Engineer: The target is a bacterial VapC family toxin, from a type II toxin-antitoxin system. Its sequence is: MRVLLDTHTFLWAGLNSPKLSEHARAIFDDPAAQVSVSVVSLWEIAIKLGKGTLNLSEPFEPFVNRVLQELVVDRLPIKMPHLNCLTSLPYHHRDPFDRLLIAQALAEGVPLLSADAELDAYGLQRIW

The starting design is an 88-residue minibinder: HSEQEERDAKEIKRNFKIMKEALKEARRAVDEGDPAAFKLAEKIFYIAVHKAARKGADEEKLAEKKADMDVLIKMHKKVVAEQARRQQ

Structure prediction before any mutation:
Amino acid sequence: MRVLLDTHTFLWAGLNSPKLSEHARAIFDDPAAQVSVSVVSLWEIAIKLGKGTLNLSEPFEPFVNRVLQELVVDRLPIKMPHLNCLTSLPYHHRDPFDRLLIAQALAEGVPLLSADAELDAYGLQRIW
Amino acid sequence: HSEQEERDAKEIKRNFKIMKEALKEARRAVDEGDPAAFKLAEKIFYIAVHKAARKGADEEKLAEKKADMDVLIKMHKKVVAEQARRQQ
Repeated sequence: MRVLLDTHTFLWAGLNSPKLSEHARAIFDDPAAQVSVSVVSLWEIAIKLGKGTLNLSEPFEPFVNRVLQELVVDRLPIKMPHLNCLTSLPYHHRDPFDRLLIAQALAEGVPLLSADAELDAYGLQRIW
Repeated sequence: HSEQEERDAKEIKRNFKIMKEALKEARRAVDEGDPAAFKLAEKIFYIAVHKAARKGADEEKLAEKKADMDVLIKMHKKVVAEQARRQQ
């Protein structure tokens, strides 16, 4: 099973937050699951750290490297099919990070692991 | 000494055993040049680390096991690089 994380799910998993659902935790505990985080989410985290709207007890690069290694999470780069999908994506949301992440999930044909039920408006598969 | 504390202690011990077995499998995968087997062993190892950590396992003991895995990850990366070079 392939899944794409949203930014909050990546952060919550990396911080071992109780906000991570039991279903999401079960996916991380499944050796057969292929879990990916988008470079879009990493970019969003970097921007929020620089603006001071997100605080971490670790520096950015050590935090990301630790989470990728210890949760065995693959990075998903931005590819042309993802950008093509974005050009025709309805404007249910205005957050550019969320919009590209949704486009990536749709173009890759994979579910998005996200607590945000408002994303259901895009017709993607959402797990939580 | 509650029943929950005994369950947690048993789960911690079980997961340290899984970590030990996963380290052995990871080492075998490095020695045999089997990257797919290594990736599976690495995943099983970290799942066991997280399960033990959620039950309150000793952080220093967890760090020791993670250090053992870090060595194997470095060796694995060399094996993968050599295999890629030979395919060219």

Where does it sit?

Analyst: On a patch spanning target helices, loops and strands. Acidic D29, E70 and D74 lie among nonpolar F28, P31, L71 and V72, with R25 and Q69 nearby. The binder's second helix makes most contacts, helped by its third. All structures and outcomes here come from computation, not experiment.

Engineer: What does the binder substitution K43Q do?

Analyst: It is predicted to weaken binding sharply. K43, in the second helix, lies against target P31 and V72 and hydrogen-bonds to the A33 backbone. Shorter, uncharged glutamine may fail at that double job, and the variant has no reliable pose.

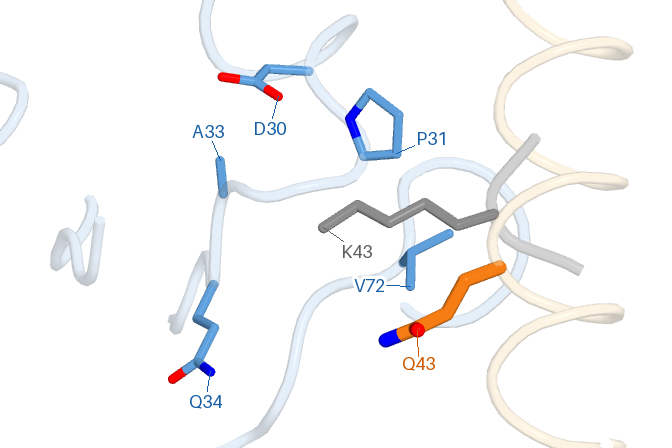
K43Q near target P31, A33 and V72, with the old side chain gray, the new one orange and target residues blue. Dashes in these pictures mark polar contacts in a single prediction; the text follows the consensus of the predictions, so the two can differ.

Engineer: And H50K with R54D, further along that helix?

Analyst: Together they are predicted to weaken binding greatly, leaving the placement uncertain. H50 hydrogen-bonds to the target's E70 backbone and touches L71, while R54 forms a salt bridge with target D29. Aspartate could repel D29, but neither substitution is isolated.

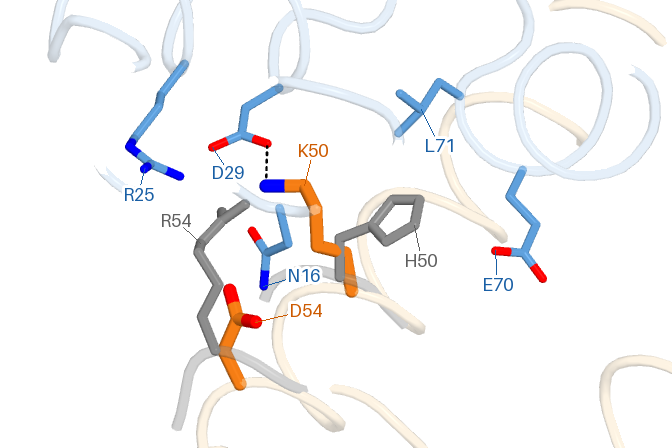
H50K and R54D beside target R25, D29, E70 and L71.

Engineer: What about Y46F in the second helix with D70N in the third?

Analyst: Predicted binding is about unchanged. Phenylalanine loses tyrosine's hydrogen bond to target Q69 and its contact with V72, but still rests on Q69 and E70. N70 keeps aspartate's hydrogen bond to Q69. The hydroxyl seems dispensable in this pairing. The starting design stays.

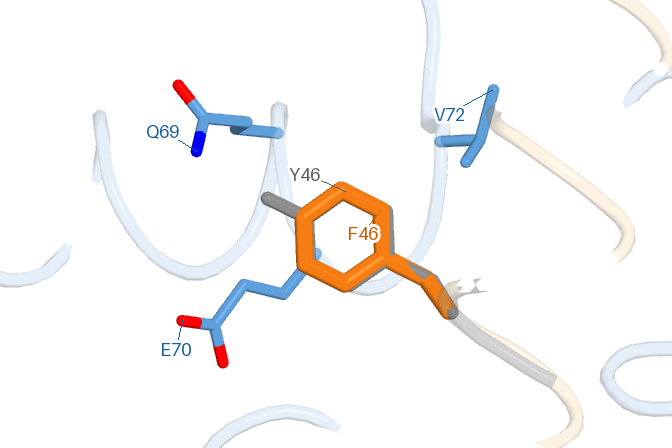
Y46F beside target Q69, E70 and V72.

Engineer: How about R54K with I73V?

Analyst: The pair is predicted to weaken binding severely, and no convincing complex forms. R54 lies along target R25, despite their like charges, and pairs with D29. I73, in the third helix, touches target Q69. Both replacements are smaller, and either could be responsible.

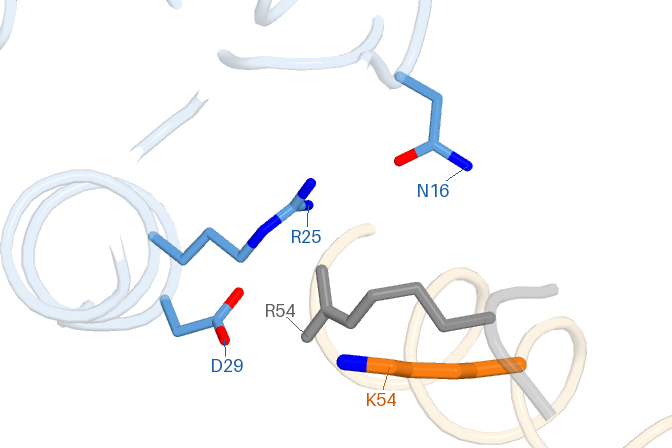
R54K beside target R25 and D29.

Engineer: What happens with H50R?

Analyst: It is predicted to strengthen binding. Arginine keeps histidine's hydrogen bond to the target's E70 backbone and its contact with L71. It adds a hydrogen bond to the F28 backbone and a salt bridge with D29, probably because its long, positive side chain has several hydrogen-bond donors. Binder K39 and E42 also gain contact with target V72. This becomes the best design so far.

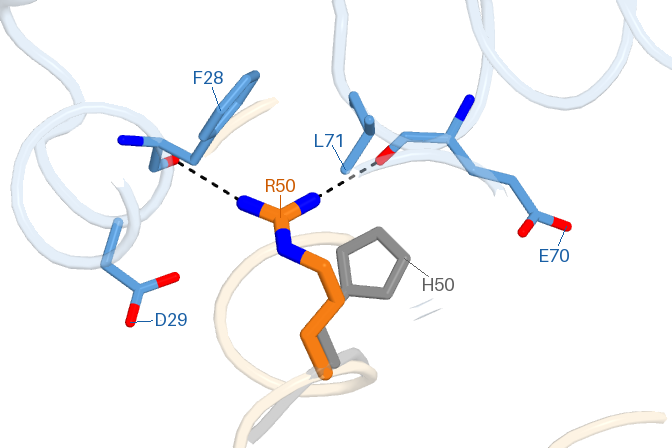
H50R among target F28, D29, E70 and L71.

Engineer: Building on that, R54Y?

Analyst: That is predicted to weaken binding. Tyrosine makes no lasting contact with the target, so the D29 salt bridge and the packing against R25 both go. A neutral ring seems a poor substitute beside that acid.

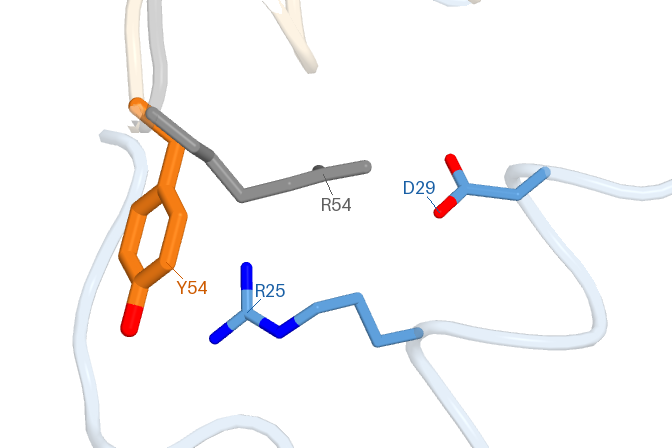
R54Y near target R25 and D29.

Engineer: And R7K, in the first helix?

Analyst: Predicted binding hardly moves. Neither side chain engages the target, and the charge is conserved. R7 stays.

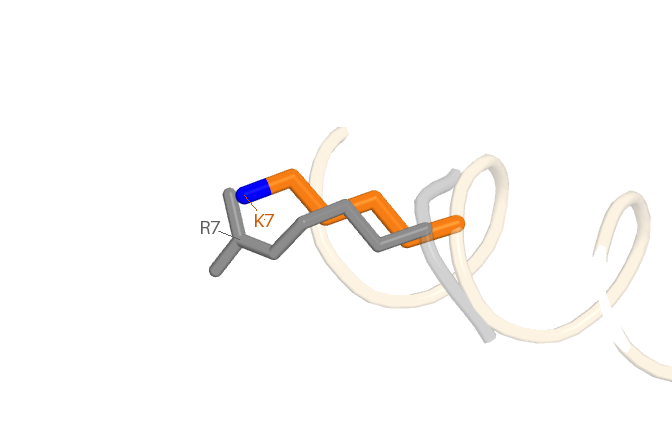
R7K, with no target residue close enough to be drawn.

Engineer: What about R50H with V80L?

Analyst: This variant is predicted to weaken binding. Histidine here only touches target L71, without arginine's salt bridge and backbone bonds, and binder K39 and E42 lose contact with V72. Position 80, in the third helix, has no steady contact either way, so the reversal at 50 is the likelier cause.

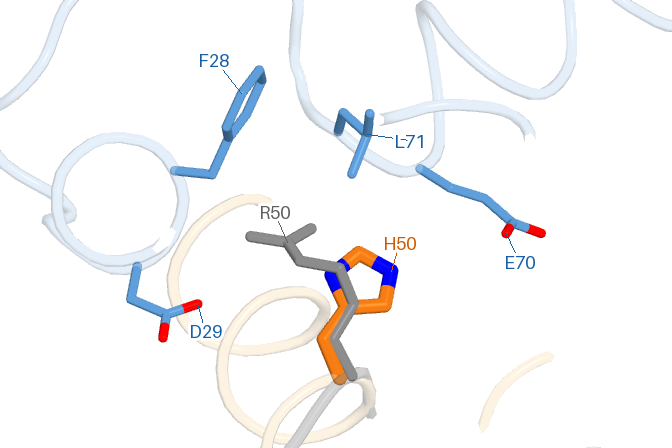
R50H beside target F28, D29, E70 and L71.

Engineer: K43Y together with R50Q?

Analyst: They are predicted to weaken binding heavily, with no trustworthy pose. In the best design so far, K43 hydrogen-bonds to the target backbone at both P31 and A33, and R50 does so at F28 and E70. Replacing both removes two positive charges and may undo both attachments.

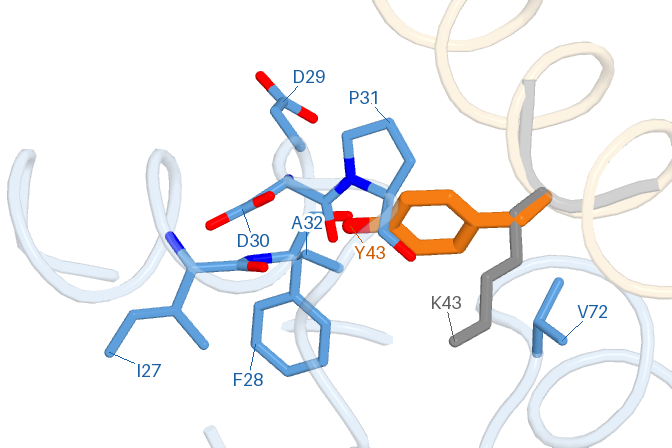
K43Y near target D30, P31 and V72, with the variant laid onto the earlier design's pose.

Engineer: What does R50Y do?

Analyst: It too is predicted to weaken binding greatly. With no dependable pose, its contacts are unknown, but a rigid, neutral ring is unlikely to reproduce arginine's bonds to target F28, D29 and E70.

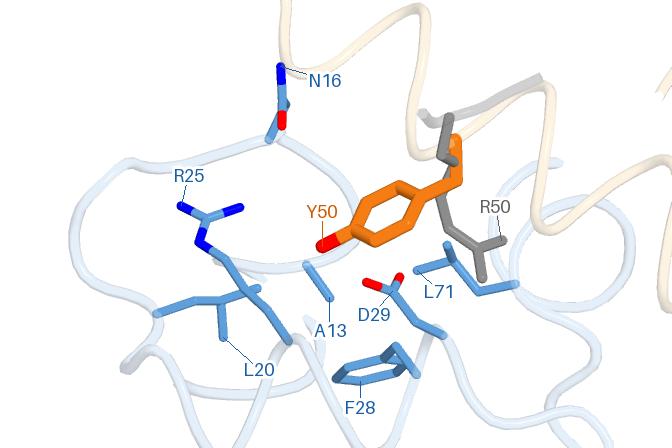
R50Y near target F28, D29 and L71.

Engineer: And R50V?

Analyst: Valine is predicted to weaken binding drastically, again without a credible complex. Its short side chain can form neither hydrogen bonds nor the salt bridge with target D29, and it favors helices less than arginine does.

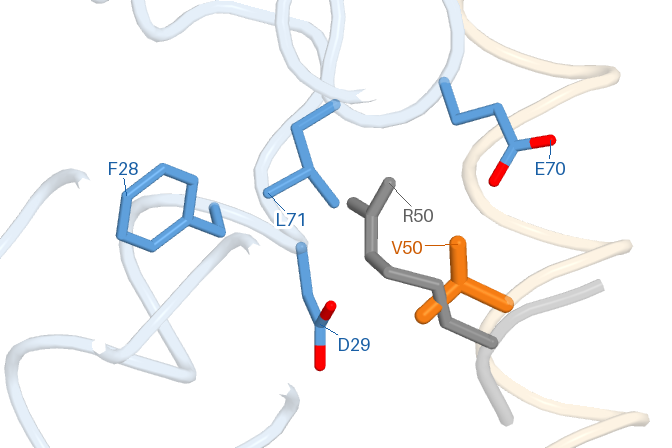
R50V beside target F28, D29, E70 and L71.

Engineer: What about L40I with I47L, both in the second helix?

Analyst: The two are predicted to weaken binding sharply, leaving the pose unresolved. L40 only grazes target P31, while I47 sits against D29 and P31. Both substitutions preserve size and nonpolar character, so branching may matter, though the contacts don't reveal at which position.

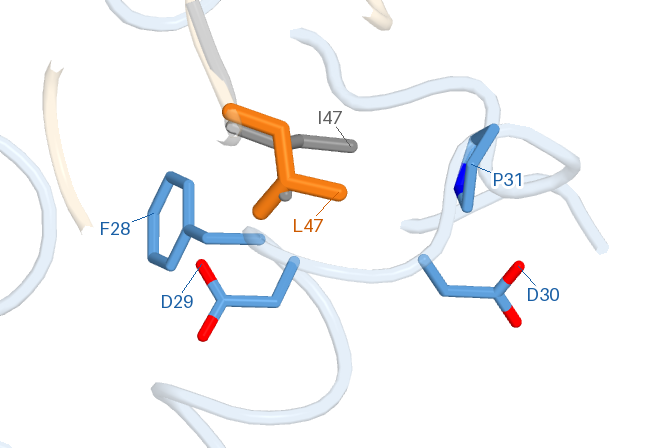
I47L beside target D29 and P31.

Engineer: And R50Q by itself?

Analyst: It is predicted to weaken binding, though less than with K43Y, which suggests that tyrosine adds its own cost. Glutamine still touches target L71 but loses the salt bridge and both backbone bonds, and binder E42 leaves V72. Polarity alone apparently cannot replace arginine's reach and charge.

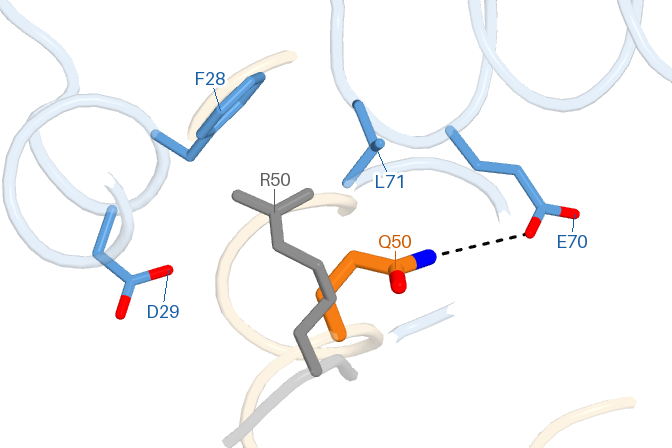
R50Q beside target F28, D29, E70 and L71.

Engineer: How does K43M fare with R50V?

Analyst: The combination is predicted to weaken binding greatly, with no settled placement. Methionine lacks the amine that lysine offers the target's P31 and A33 backbone. But R50V alone already does comparable damage, so this says little about K43M.

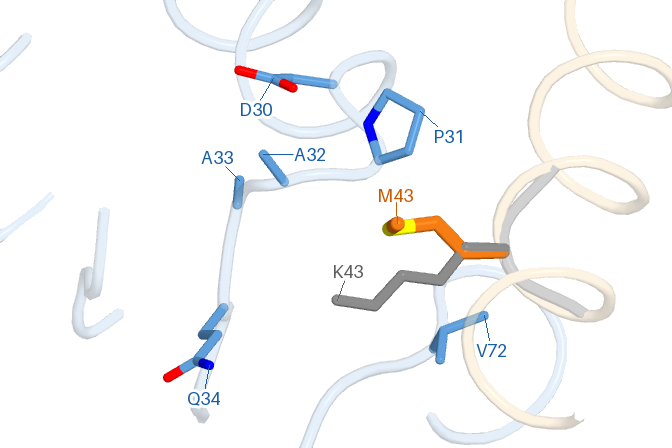
K43M near target P31, A33 and V72, with the variant laid onto the earlier design's pose.

Engineer: What about K39H, early in the second helix?

Analyst: Predicted binding stays much the same. Lysine touches target V72 and forms a salt bridge with D74, whereas histidine only brushes them. That bridge appears to contribute little. K39 is retained.

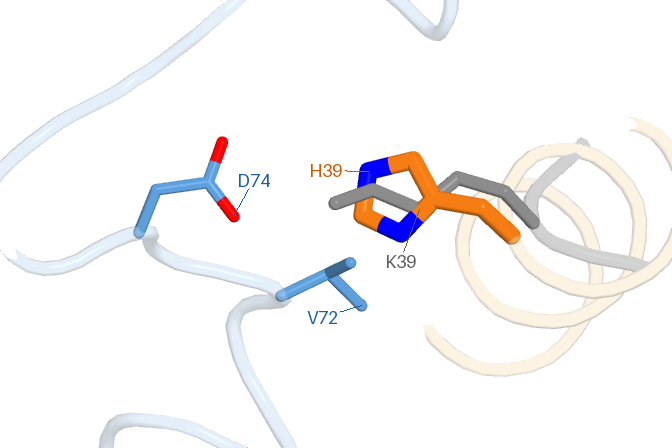
K39H near target V72 and D74.

Engineer: And I18E with E42M?

Analyst: Together they are predicted to strengthen binding substantially. In the second helix, E42 touches only target V72, while methionine lies against both V72 and Q69. A flexible, nonpolar chain plausibly suits valine better than an acid does. Position 18, in the first helix, has no steady contact before or after, so E42M is the likelier contributor, though it is not isolated. Both carry forward into the best design so far.

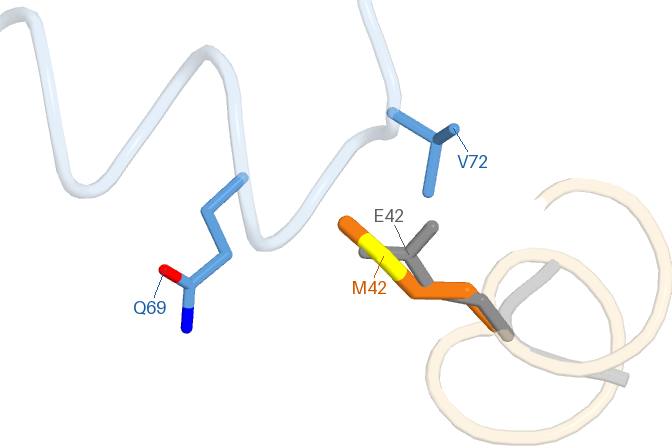
E42M beside target Q69 and V72.

Engineer: From there, Y46H?

Analyst: That is predicted to weaken binding. Histidine still touches target E70 but loses the packing and hydrogen bond with Q69, and binder M42 loses Q69 too. Since phenylalanine was tolerated earlier, alongside D70N, the larger ring probably matters more than the hydroxyl.

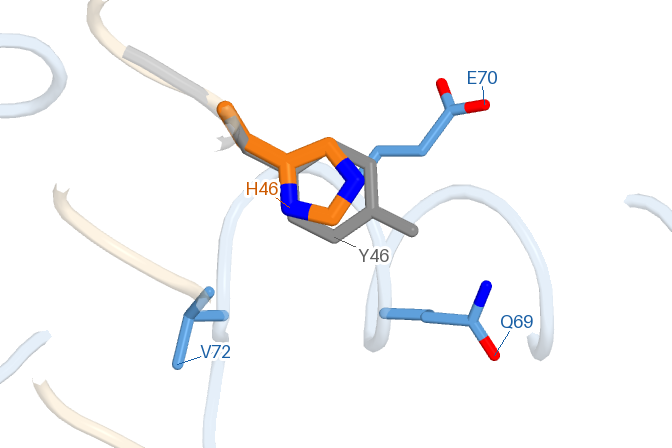
Y46H beside target Q69, E70 and V72.

Engineer: Which design is best overall?

Analyst: The one carrying I18E, E42M and H50R. It has a confidently modelled interface and is predicted to bind far more strongly than the start: HSEQEERDAKEIKRNFKEMKEALKEARRAVDEGDPAAFKLAMKIFYIAVRKAARKGADEEKLAEKKADMDVLIKMHKKVVAEQARRQQ

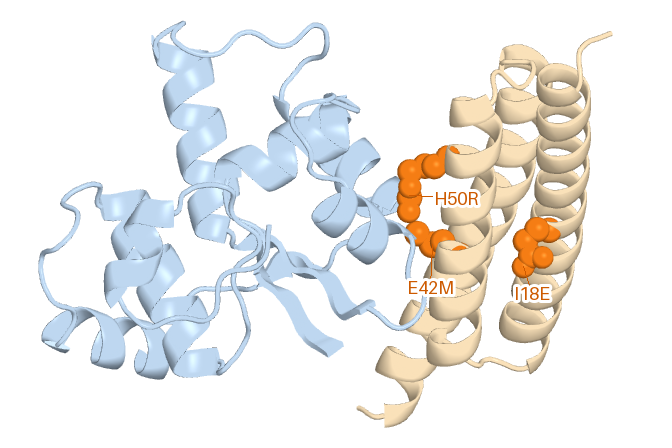
The final complex, with the target pale blue, the binder pale orange and side chains that differ from the start as orange spheres.

Engineer: So what does this target want from a binder?

Analyst: The predictions favor one helix presenting long, positive side chains among nonpolar ones. Arginine at 50 ties together target D29 and the F28 and E70 backbone. Arginine at 54 also pairs with D29, and lysine at 43 crosses P31 and V72 to reach the backbone. A large aromatic ring at 46 covers target Q69 and E70. With less certainty, since they changed only in pairs, methionine at 42 suits V72 and Q69, isoleucine at 47 suits P31, and isoleucine at 73 supports Q69. Position 39 looks more forgiving.

The predictions argue against neutral replacements at 43, 50 and 54, against a smaller ring at 46, and against assuming that similar side chains are interchangeable at this interface.